Q: The target is a PemK/MazF family toxin from a type II toxin-antitoxin system of Lactobacillaceae.

Its sequence is: MRRIDVHQGDIIMIDAEPHAGHEMGGHDSEKGNIRRRYLVVSRHAYTKKSGLVIGLAITHNHITDDPFRFYVLDYASHTNGDALLFQMLSYDFIARHGKIIGHIKESTEFDNLLQQVRNIFSKE

The starting design, an 81-residue minibinder, is: NILEKIIKKIEKILHKLQKIKDKLDEQIQQLKKILKKNGGKNAKEIKAIIAILEIILKPIKEVMRILFEIVDELREIIANQ

The predicted pose of the binder on its target:
């Protein structure tokens, strides 16, 4: 079994859309898939067992005072945009050619984001 | 060529700003942990220090955001040549 060393708080690059061929704006193997940045919210142990990562899509812009956006500013990974709570998706990291490109610092703001993720699934 | 030299200089600045931002983030986070742990002891003083650090952090983030945008624009100009 291949080990996947993806951790909560990692910034990753993955192939974000399936390729149904011709309708995807020419997303063939020669042109490459649309690759997008995601902020990992799943735990390393989850990914080790499942091969899956759960992440939030990161935009190219920042909007202040939006409770459903988490600003990611990381020069090392060239990441400057908002992780969107409502764009949470589960991906096969290896199959989508995942690459770890950075990692955010521990923060209360990230802890709050993780609580918002948990609240999506809290008992009504 | 000249645009590439400008990009290189801006990226050097971004690298330095990233280091400063990371240190401020770490200090703020450590103070927030102390605030939770101490049960309110020195809470007023610790909150004041956090507020000062966050005031310093805001313009650093804004400068970084602007410089990111400038680098992206310059690279687009080079790519269209």
């Amino acid at each position: 079994m291949r080990r996947i060393d993806v951790h909560q708080g990692d910034i990753i690059m993955i192939d974000a859309e399936p390729h149904a061929g011709h309708e995807m704006g020419g997303h063939d193997s020669e042109k490459g898939n649309i690759r997008r940045r995601y902020l990992v919210v799943s735990r390393h142990a989850y990914t080790k067992k499942s091969g899956l990562v759960i992440g939030l899509a990161i935009t190219h812009n920042h909007i202040t005072d939006d409770p459903f956006r988490f600003y990611v500013l990381d020069y090392a990974s060239h990441t400057n945009g908002d992780a969107l709570l409502f764009q949470m998706l589960s991906y096969d990291f290896i199959a989508r050619h995942g690459k770890i490109i950075g990692h955010i610092k521990e923060s209360t703001e990230f802890d709050n984001l993780l609580q918002q993720v948990r609240n999506i699934f809290s008992k009504e | 060529n000249i645009l590439e030299k400008i990009i290189k200089k801006i990226e050097k600045i971004l690298h330095k700003l990233q280091k400063i931002k990371d240190k401020l983030d770490e200090q703020i986070q450590q103070l927030k942990k102390i605030l939770k742990k101490n049960g309110g002891k020195n809470a007023k003083e610790i909150k004041a220090i956090i507020a000062i650090l966050e005031i310093i952090l805001k313009p650093i983030k804004e400068v970084m955001r602007i410089l990111f945008e400038i680098v992206d624009e310059l690279r687009e100009i080079i790519a269209n040549q």

Where is the site?

A: It spans target strand residues such as Leu73 and His78, loop residues such as Tyr75 and Lys105, and the helical Thr108, Glu109 and Asp111. Nothing here comes from an assay: structures and binding effects alike are computed.

Q: Each mutant is compared with the baseline, the best binder so far. What does Glu11Tyr/Leu14Phe/Lys61Ile do?

A: Positions 11 and 14 lie in binder helix 1, and 61 in helix 2. The start has no reliable placement on the target, so their contacts are unknown. The mutant underperforms in silico. It is not reliably placed either, leaving the result unexplained.

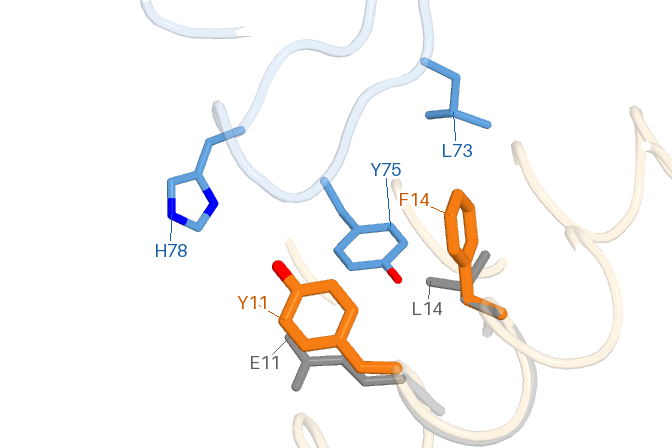
Glu11Tyr and Leu14Phe near target Leu73, Tyr75 and His78, with the old binder overlaid on the new pose, old side chains gray, new ones orange and target residues blue. Only one of the repeated predictions is pictured each time, with dashes for its possible hydrogen bonds; the discussion ignores those that don't recur across predictions.

Q: And Leu14Ile/Gln18His?

A: Neither helix 1 residue has known contacts. The pair is predicted to bind worse than the start, with a pose too uncertain to say why.

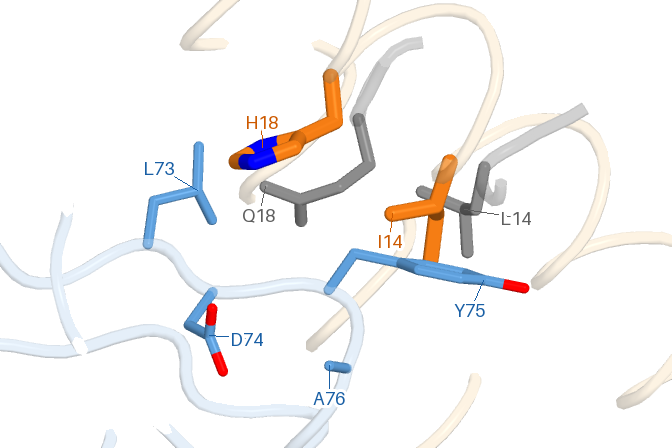
Leu14Ile and Gln18His beside target Leu73, Asp74 and Tyr75.

Q: What about Asp22Met/Glu26Asp?

A: These acidic residues sit further along helix 1, also without assignable partners. This mutant underperforms in silico, and no dependable contacts account for it.

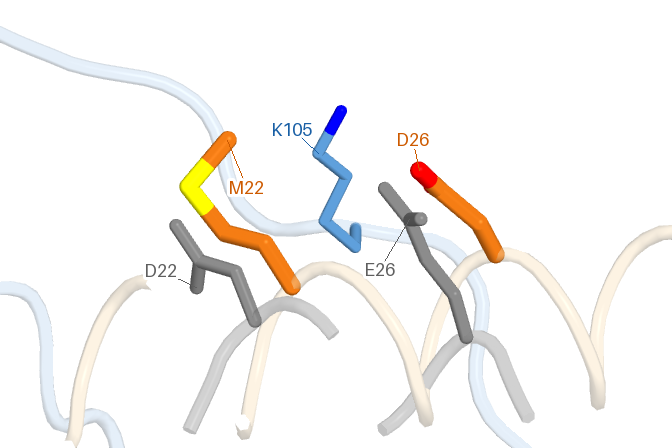
Asp22Met and Glu26Asp with target Lys105.

Q: How does Gln29Tyr fare?

A: Gln29, in helix 1, has no known partner. The swap is predicted to bind better and becomes the baseline. The binder now has a credible pose, with Tyr29 against target Glu106, Ser107 and Thr108 and hydrogen-bonded to Asp111. A broad ring tipped with a hydroxyl probably anchors it by supplying both packing and a polar link.

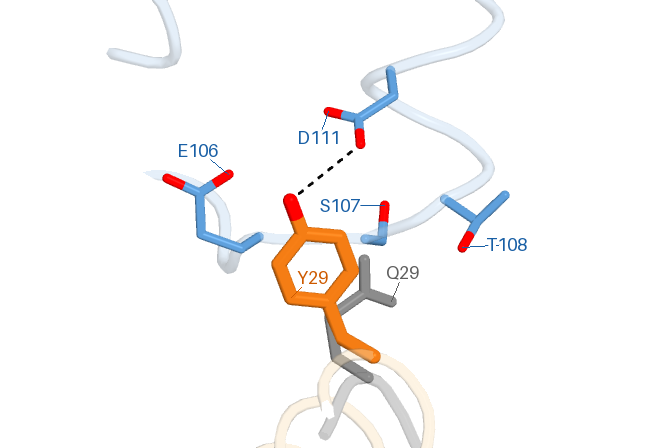
Gln29Tyr among target Glu106, Ser107, Thr108 and Asp111.

Q: What happens with Glu11Val/Tyr29Leu?

A: Binder Glu11 rests on target Tyr75, while Tyr29 holds the patch just described. The mutant underperforms the baseline in silico. Its placement becomes uncertain, plausibly because leucine cannot hydrogen-bond to target Asp111, though Val11 may contribute.

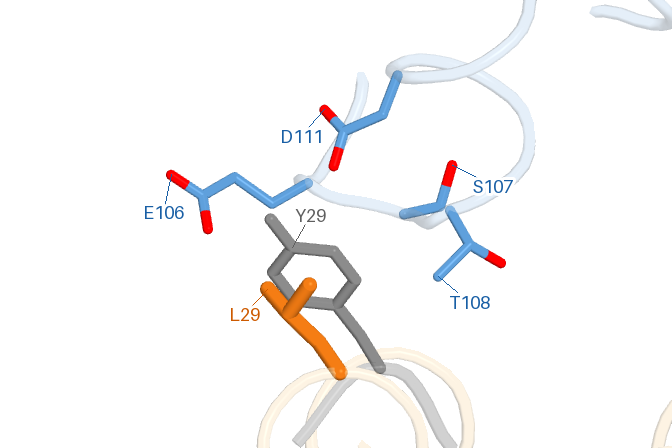
Tyr29Leu facing target Glu106, Ser107, Thr108 and Asp111.

Q: And Arg65Trp/Phe68Arg, in helix 2?

A: Binder Arg65 grazes target Tyr71, Leu73 and Asn80, and Phe68 nestles among target Leu73, Asp74, Tyr75, His78 and Asn80. Predicted binding is far worse, with no trustworthy pose. Putting a charge where a nonpolar ring fits is a likely cause, but the bulky tryptophan could also interfere.

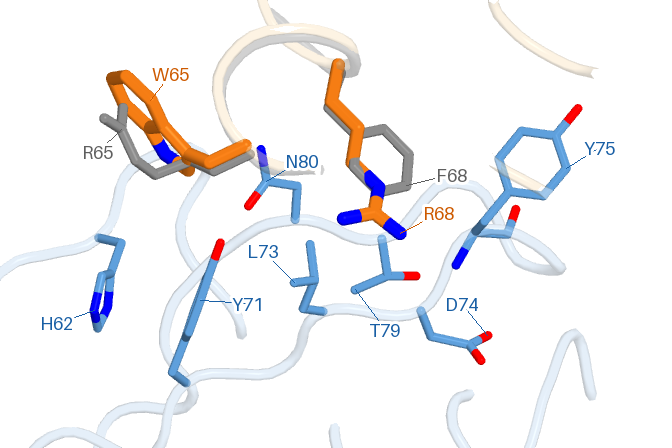
Arg65Trp and Phe68Arg overlaid on the earlier pose, near target Tyr71, Leu73, Tyr75 and Asn80.

Q: What does Glu11Phe/Lys32Glu do?

A: In helix 1, Glu11 touches target Tyr75, and Lys32 meets target Thr108 and forms a salt bridge with Glu109. The mutant outperforms in silico, and both swaps carry forward. Phe11 reaches target Tyr75 and His78, while Glu32 lies against Thr108 and hydrogen-bonds to it. Together these gains seem to outweigh losing the salt bridge and binder Phe68's contacts with target Asp74 and Tyr75.

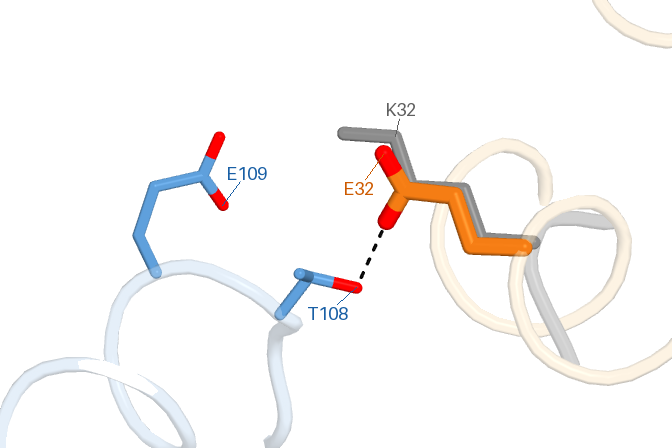
Lys32Glu beside target Thr108 and Glu109.

Q: How about Gln18Arg/Lys21Gly?

A: Binder Gln18 leans on target Tyr75 and hydrogen-bonds to its backbone, and Lys21, a turn along, lies against target Leu73. This mutant is predicted to bind far worse and loses its defined placement. Glycine removes packing and tends to loosen helices, while arginine may not suit the backbone bond; either could be responsible.

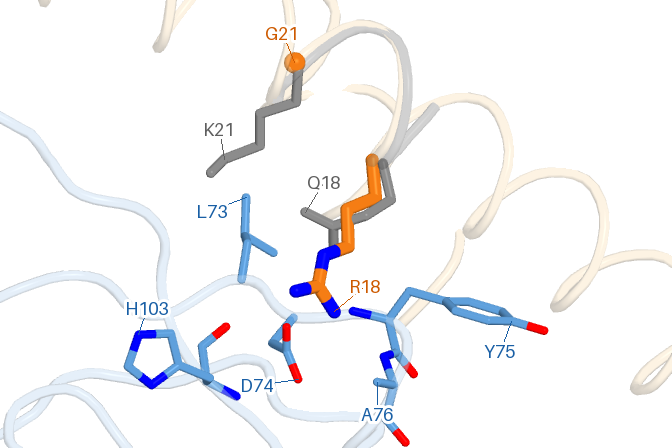
Gln18Arg and Lys21Gly overlaid on the earlier pose, near target Leu73, Asp74 and Tyr75.

Q: And Leu14Trp/Lys21Phe/Glu32Tyr?

A: The original residues meet target Tyr75, Leu73 and Thr108 respectively, Glu32 with a hydrogen bond. The combination underperforms by a wide margin in silico. No clear pose remains. The large rings may crowd the interface, but none can be blamed individually.

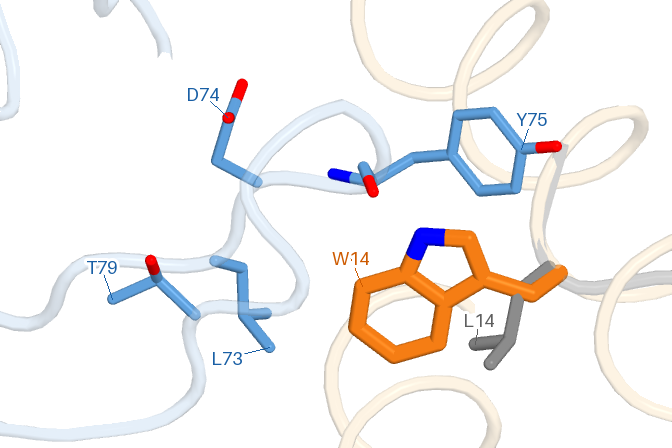
Leu14Trp overlaid on the earlier pose, near target Leu73, Asp74, Tyr75 and Thr79.

Q: What if Tyr29Gln restores the starting residue?

A: In this baseline, binder Tyr29 covers target Glu106, Ser107 and Thr108 and hydrogen-bonds to Glu106 and Asp111. The reversion is predicted to bind far worse. Placement is again uncertain, suggesting that a polar side chain without the ring's reach and surface is insufficient.

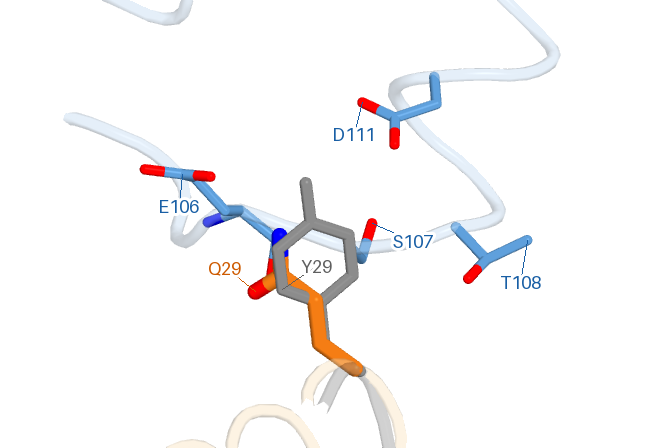
Tyr29Gln overlaid on the earlier pose, with target Glu106, Ser107, Thr108 and Asp111.

Q: What comes of Phe11Met/Asp22Glu?

A: Binder Phe11 contacts target Tyr75 and His78, and Asp22 sits against target Lys105. The mutant performs about the same in silico, so the baseline stays. Met11 keeps only Tyr75, whereas Glu22 adds a salt bridge to Lys105. Binder Val71 and Asp72 pick up target His78, and binder Glu54 no longer lies close to the like-charged target Glu109. Gains and losses may cancel.

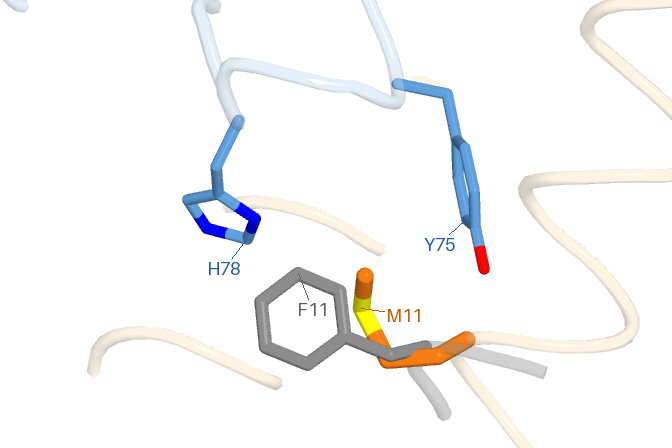
Phe11Met beside target Tyr75 and His78.

Q: And Met64Ser?

A: Met64 reaches from helix 2 to target Leu73. Serine there underperforms heavily in silico, leaving no reliable pose. A short polar group presumably cannot cover leucine as a long nonpolar chain does.

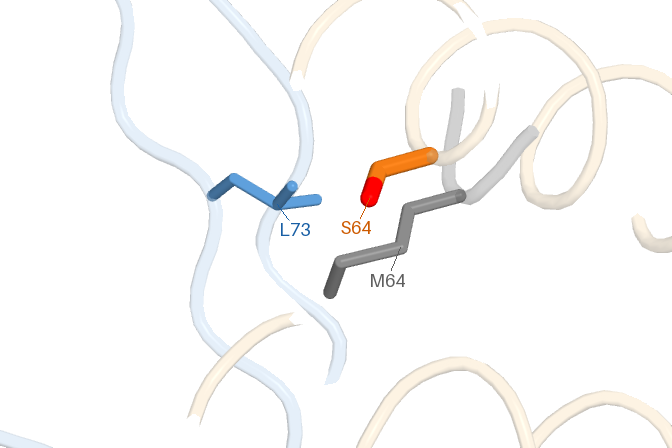
Met64Ser opposite target Leu73.

Q: How does Phe68Ile compare?

A: Binder Phe68 sits against target Leu73, His78 and Asn80. The mutant is predicted to bind far worse, and its placement is unclear. Since isoleucine is also nonpolar, the size and flat shape of the ring probably matter.

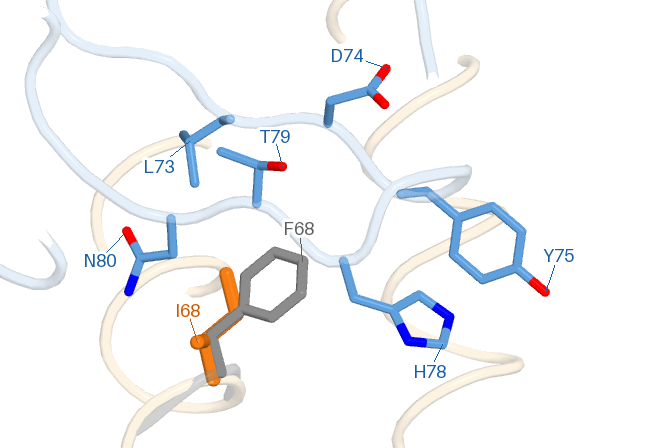
Phe68Ile overlaid on the earlier pose, near target Leu73, His78 and Asn80.

Q: What about Asp22Gln?

A: Binder Asp22 adjoins target Lys105. This swap underperforms sharply in silico, without a dependable pose. Similarly sized glutamate is tolerated alongside Met11, so losing the negative charge beside the lysine is the likely problem.

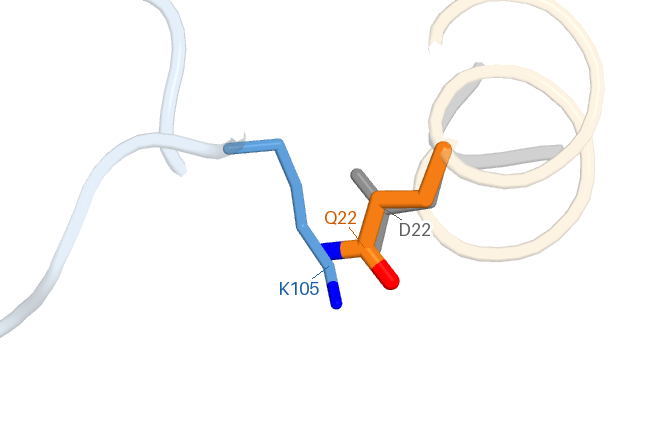
Asp22Gln next to target Lys105.

Q: And Lys21Gln?

A: Binder Lys21 lies along target Leu73. Binding is predicted to be far worse, and the pose becomes uncertain. Lysine's long, flexible hydrocarbon stem and charged tip may offer a fit that glutamine lacks, as might the glycine and phenylalanine in earlier mutants.

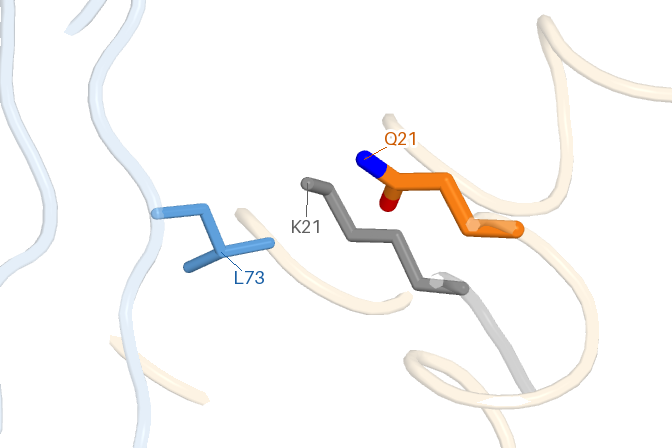
Lys21Gln beside target Leu73.

Q: What does Asp25Thr do?

A: Asp25, in helix 1, makes no consistent contact with the target. The mutant outperforms by a large margin in silico and becomes the baseline. Thr25 and binder Glu26 now meet target Lys105, and binder Lys21 hydrogen-bonds to the backbone of target Leu73, although Tyr29 loses its bond to target Glu106. Threonine's methyl group may suit the stem of Lys105 and help the helix settle.

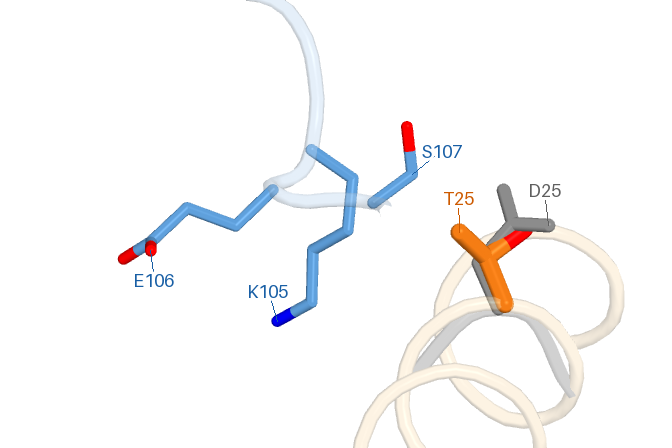
Asp25Thr near target Lys105, Glu106 and Ser107.

Q: How about Gln18His/Glu26Asp/Glu54Lys?

A: Binder Gln18 touches target Tyr75 and bonds to its backbone, Glu26 meets target Lys105, and Glu54, in helix 2, lies near target Glu109. The mutant is predicted to bind better, and all three swaps are kept. His18 preserves the Tyr75 interactions and adds target Asp74, Asp26 stays on Lys105, and Lys54 skims Glu109. Extra packing and relief of charge repulsion may both help. His18 and Asp26 also appear in early mutants that underperform in silico, so neither earns credit alone.

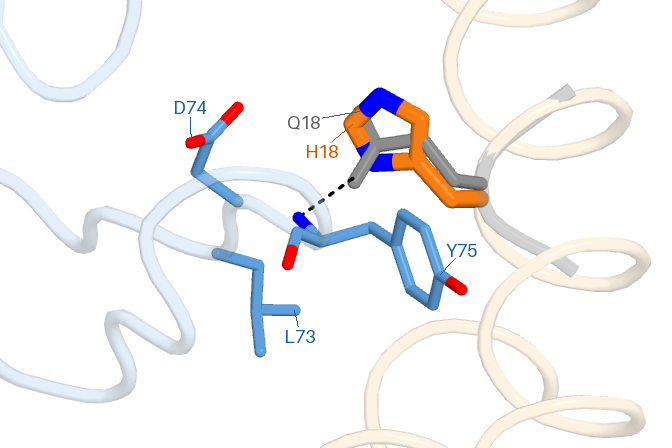
Gln18His with target Leu73, Asp74 and Tyr75.

Q: And Arg75Ser?

A: Binder Arg75, in helix 2, only brushes target His78. The swap underperforms in silico and is not kept. Serine makes no lasting contact, though losing so light a touch hardly explains the result.

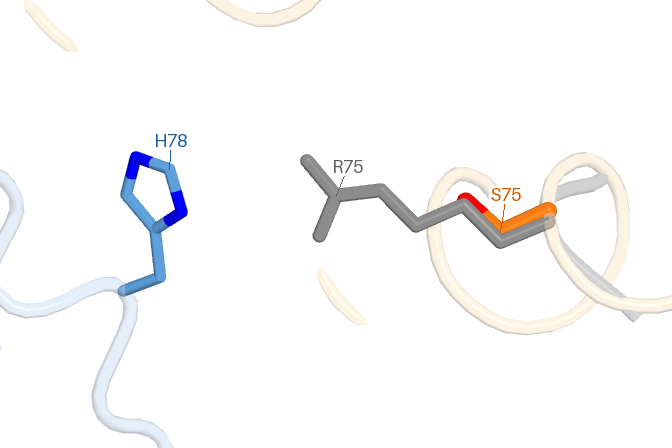
Arg75Ser near target His78.

Q: Which design comes out best overall?

A: The one carrying Glu11Phe/Gln18His/Asp25Thr/Glu26Asp/Gln29Tyr/Lys32Glu/Glu54Lys. It is predicted to bind far better than the start, with a confidently modelled interface.

Its sequence is: NILEKIIKKIFKILHKLHKIKDKLTDQIYQLEKILKKNGGKNAKEIKAIIAILKIILKPIKEVMRILFEIVDELREIIANQ

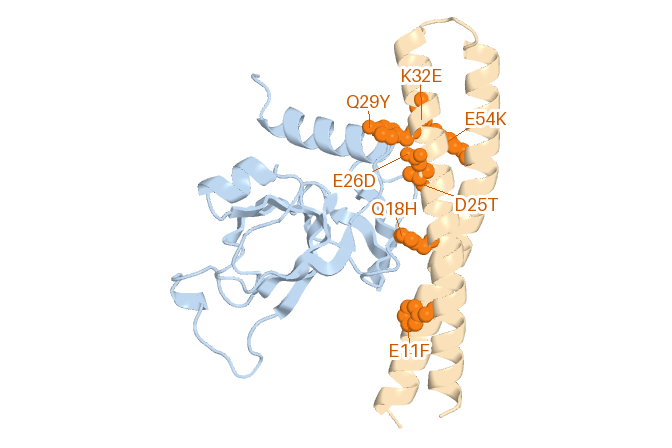
The whole final complex, with the target pale blue, the binder pale orange and side chains that differ from the start as orange spheres.

Q: So what does this target want from a binder?

A: The predictions favor tyrosine at binder position 29, lying across target Glu106 to Thr108 and bonding to Asp111. Beside target Lys105, they favor threonine at 25 and an acidic residue at 22. Around target Leu73, they favor lysine at 21, a long nonpolar methionine at 64 and a phenylalanine ring at 68. Single swaps support each of these.

Less certain, because the swaps come in groups, are binder Phe11, Leu14 and His18 around target Tyr75, Glu32 bonding to target Thr108, and avoiding a negative charge at 54 near target Glu109. The predictions disfavor shrinking the side chains around target Leu73, removing the ring at 29 or 68, neutralizing 22, cutting binder Arg75 back to serine, or placing bulky rings at 14, 21 and 32 together.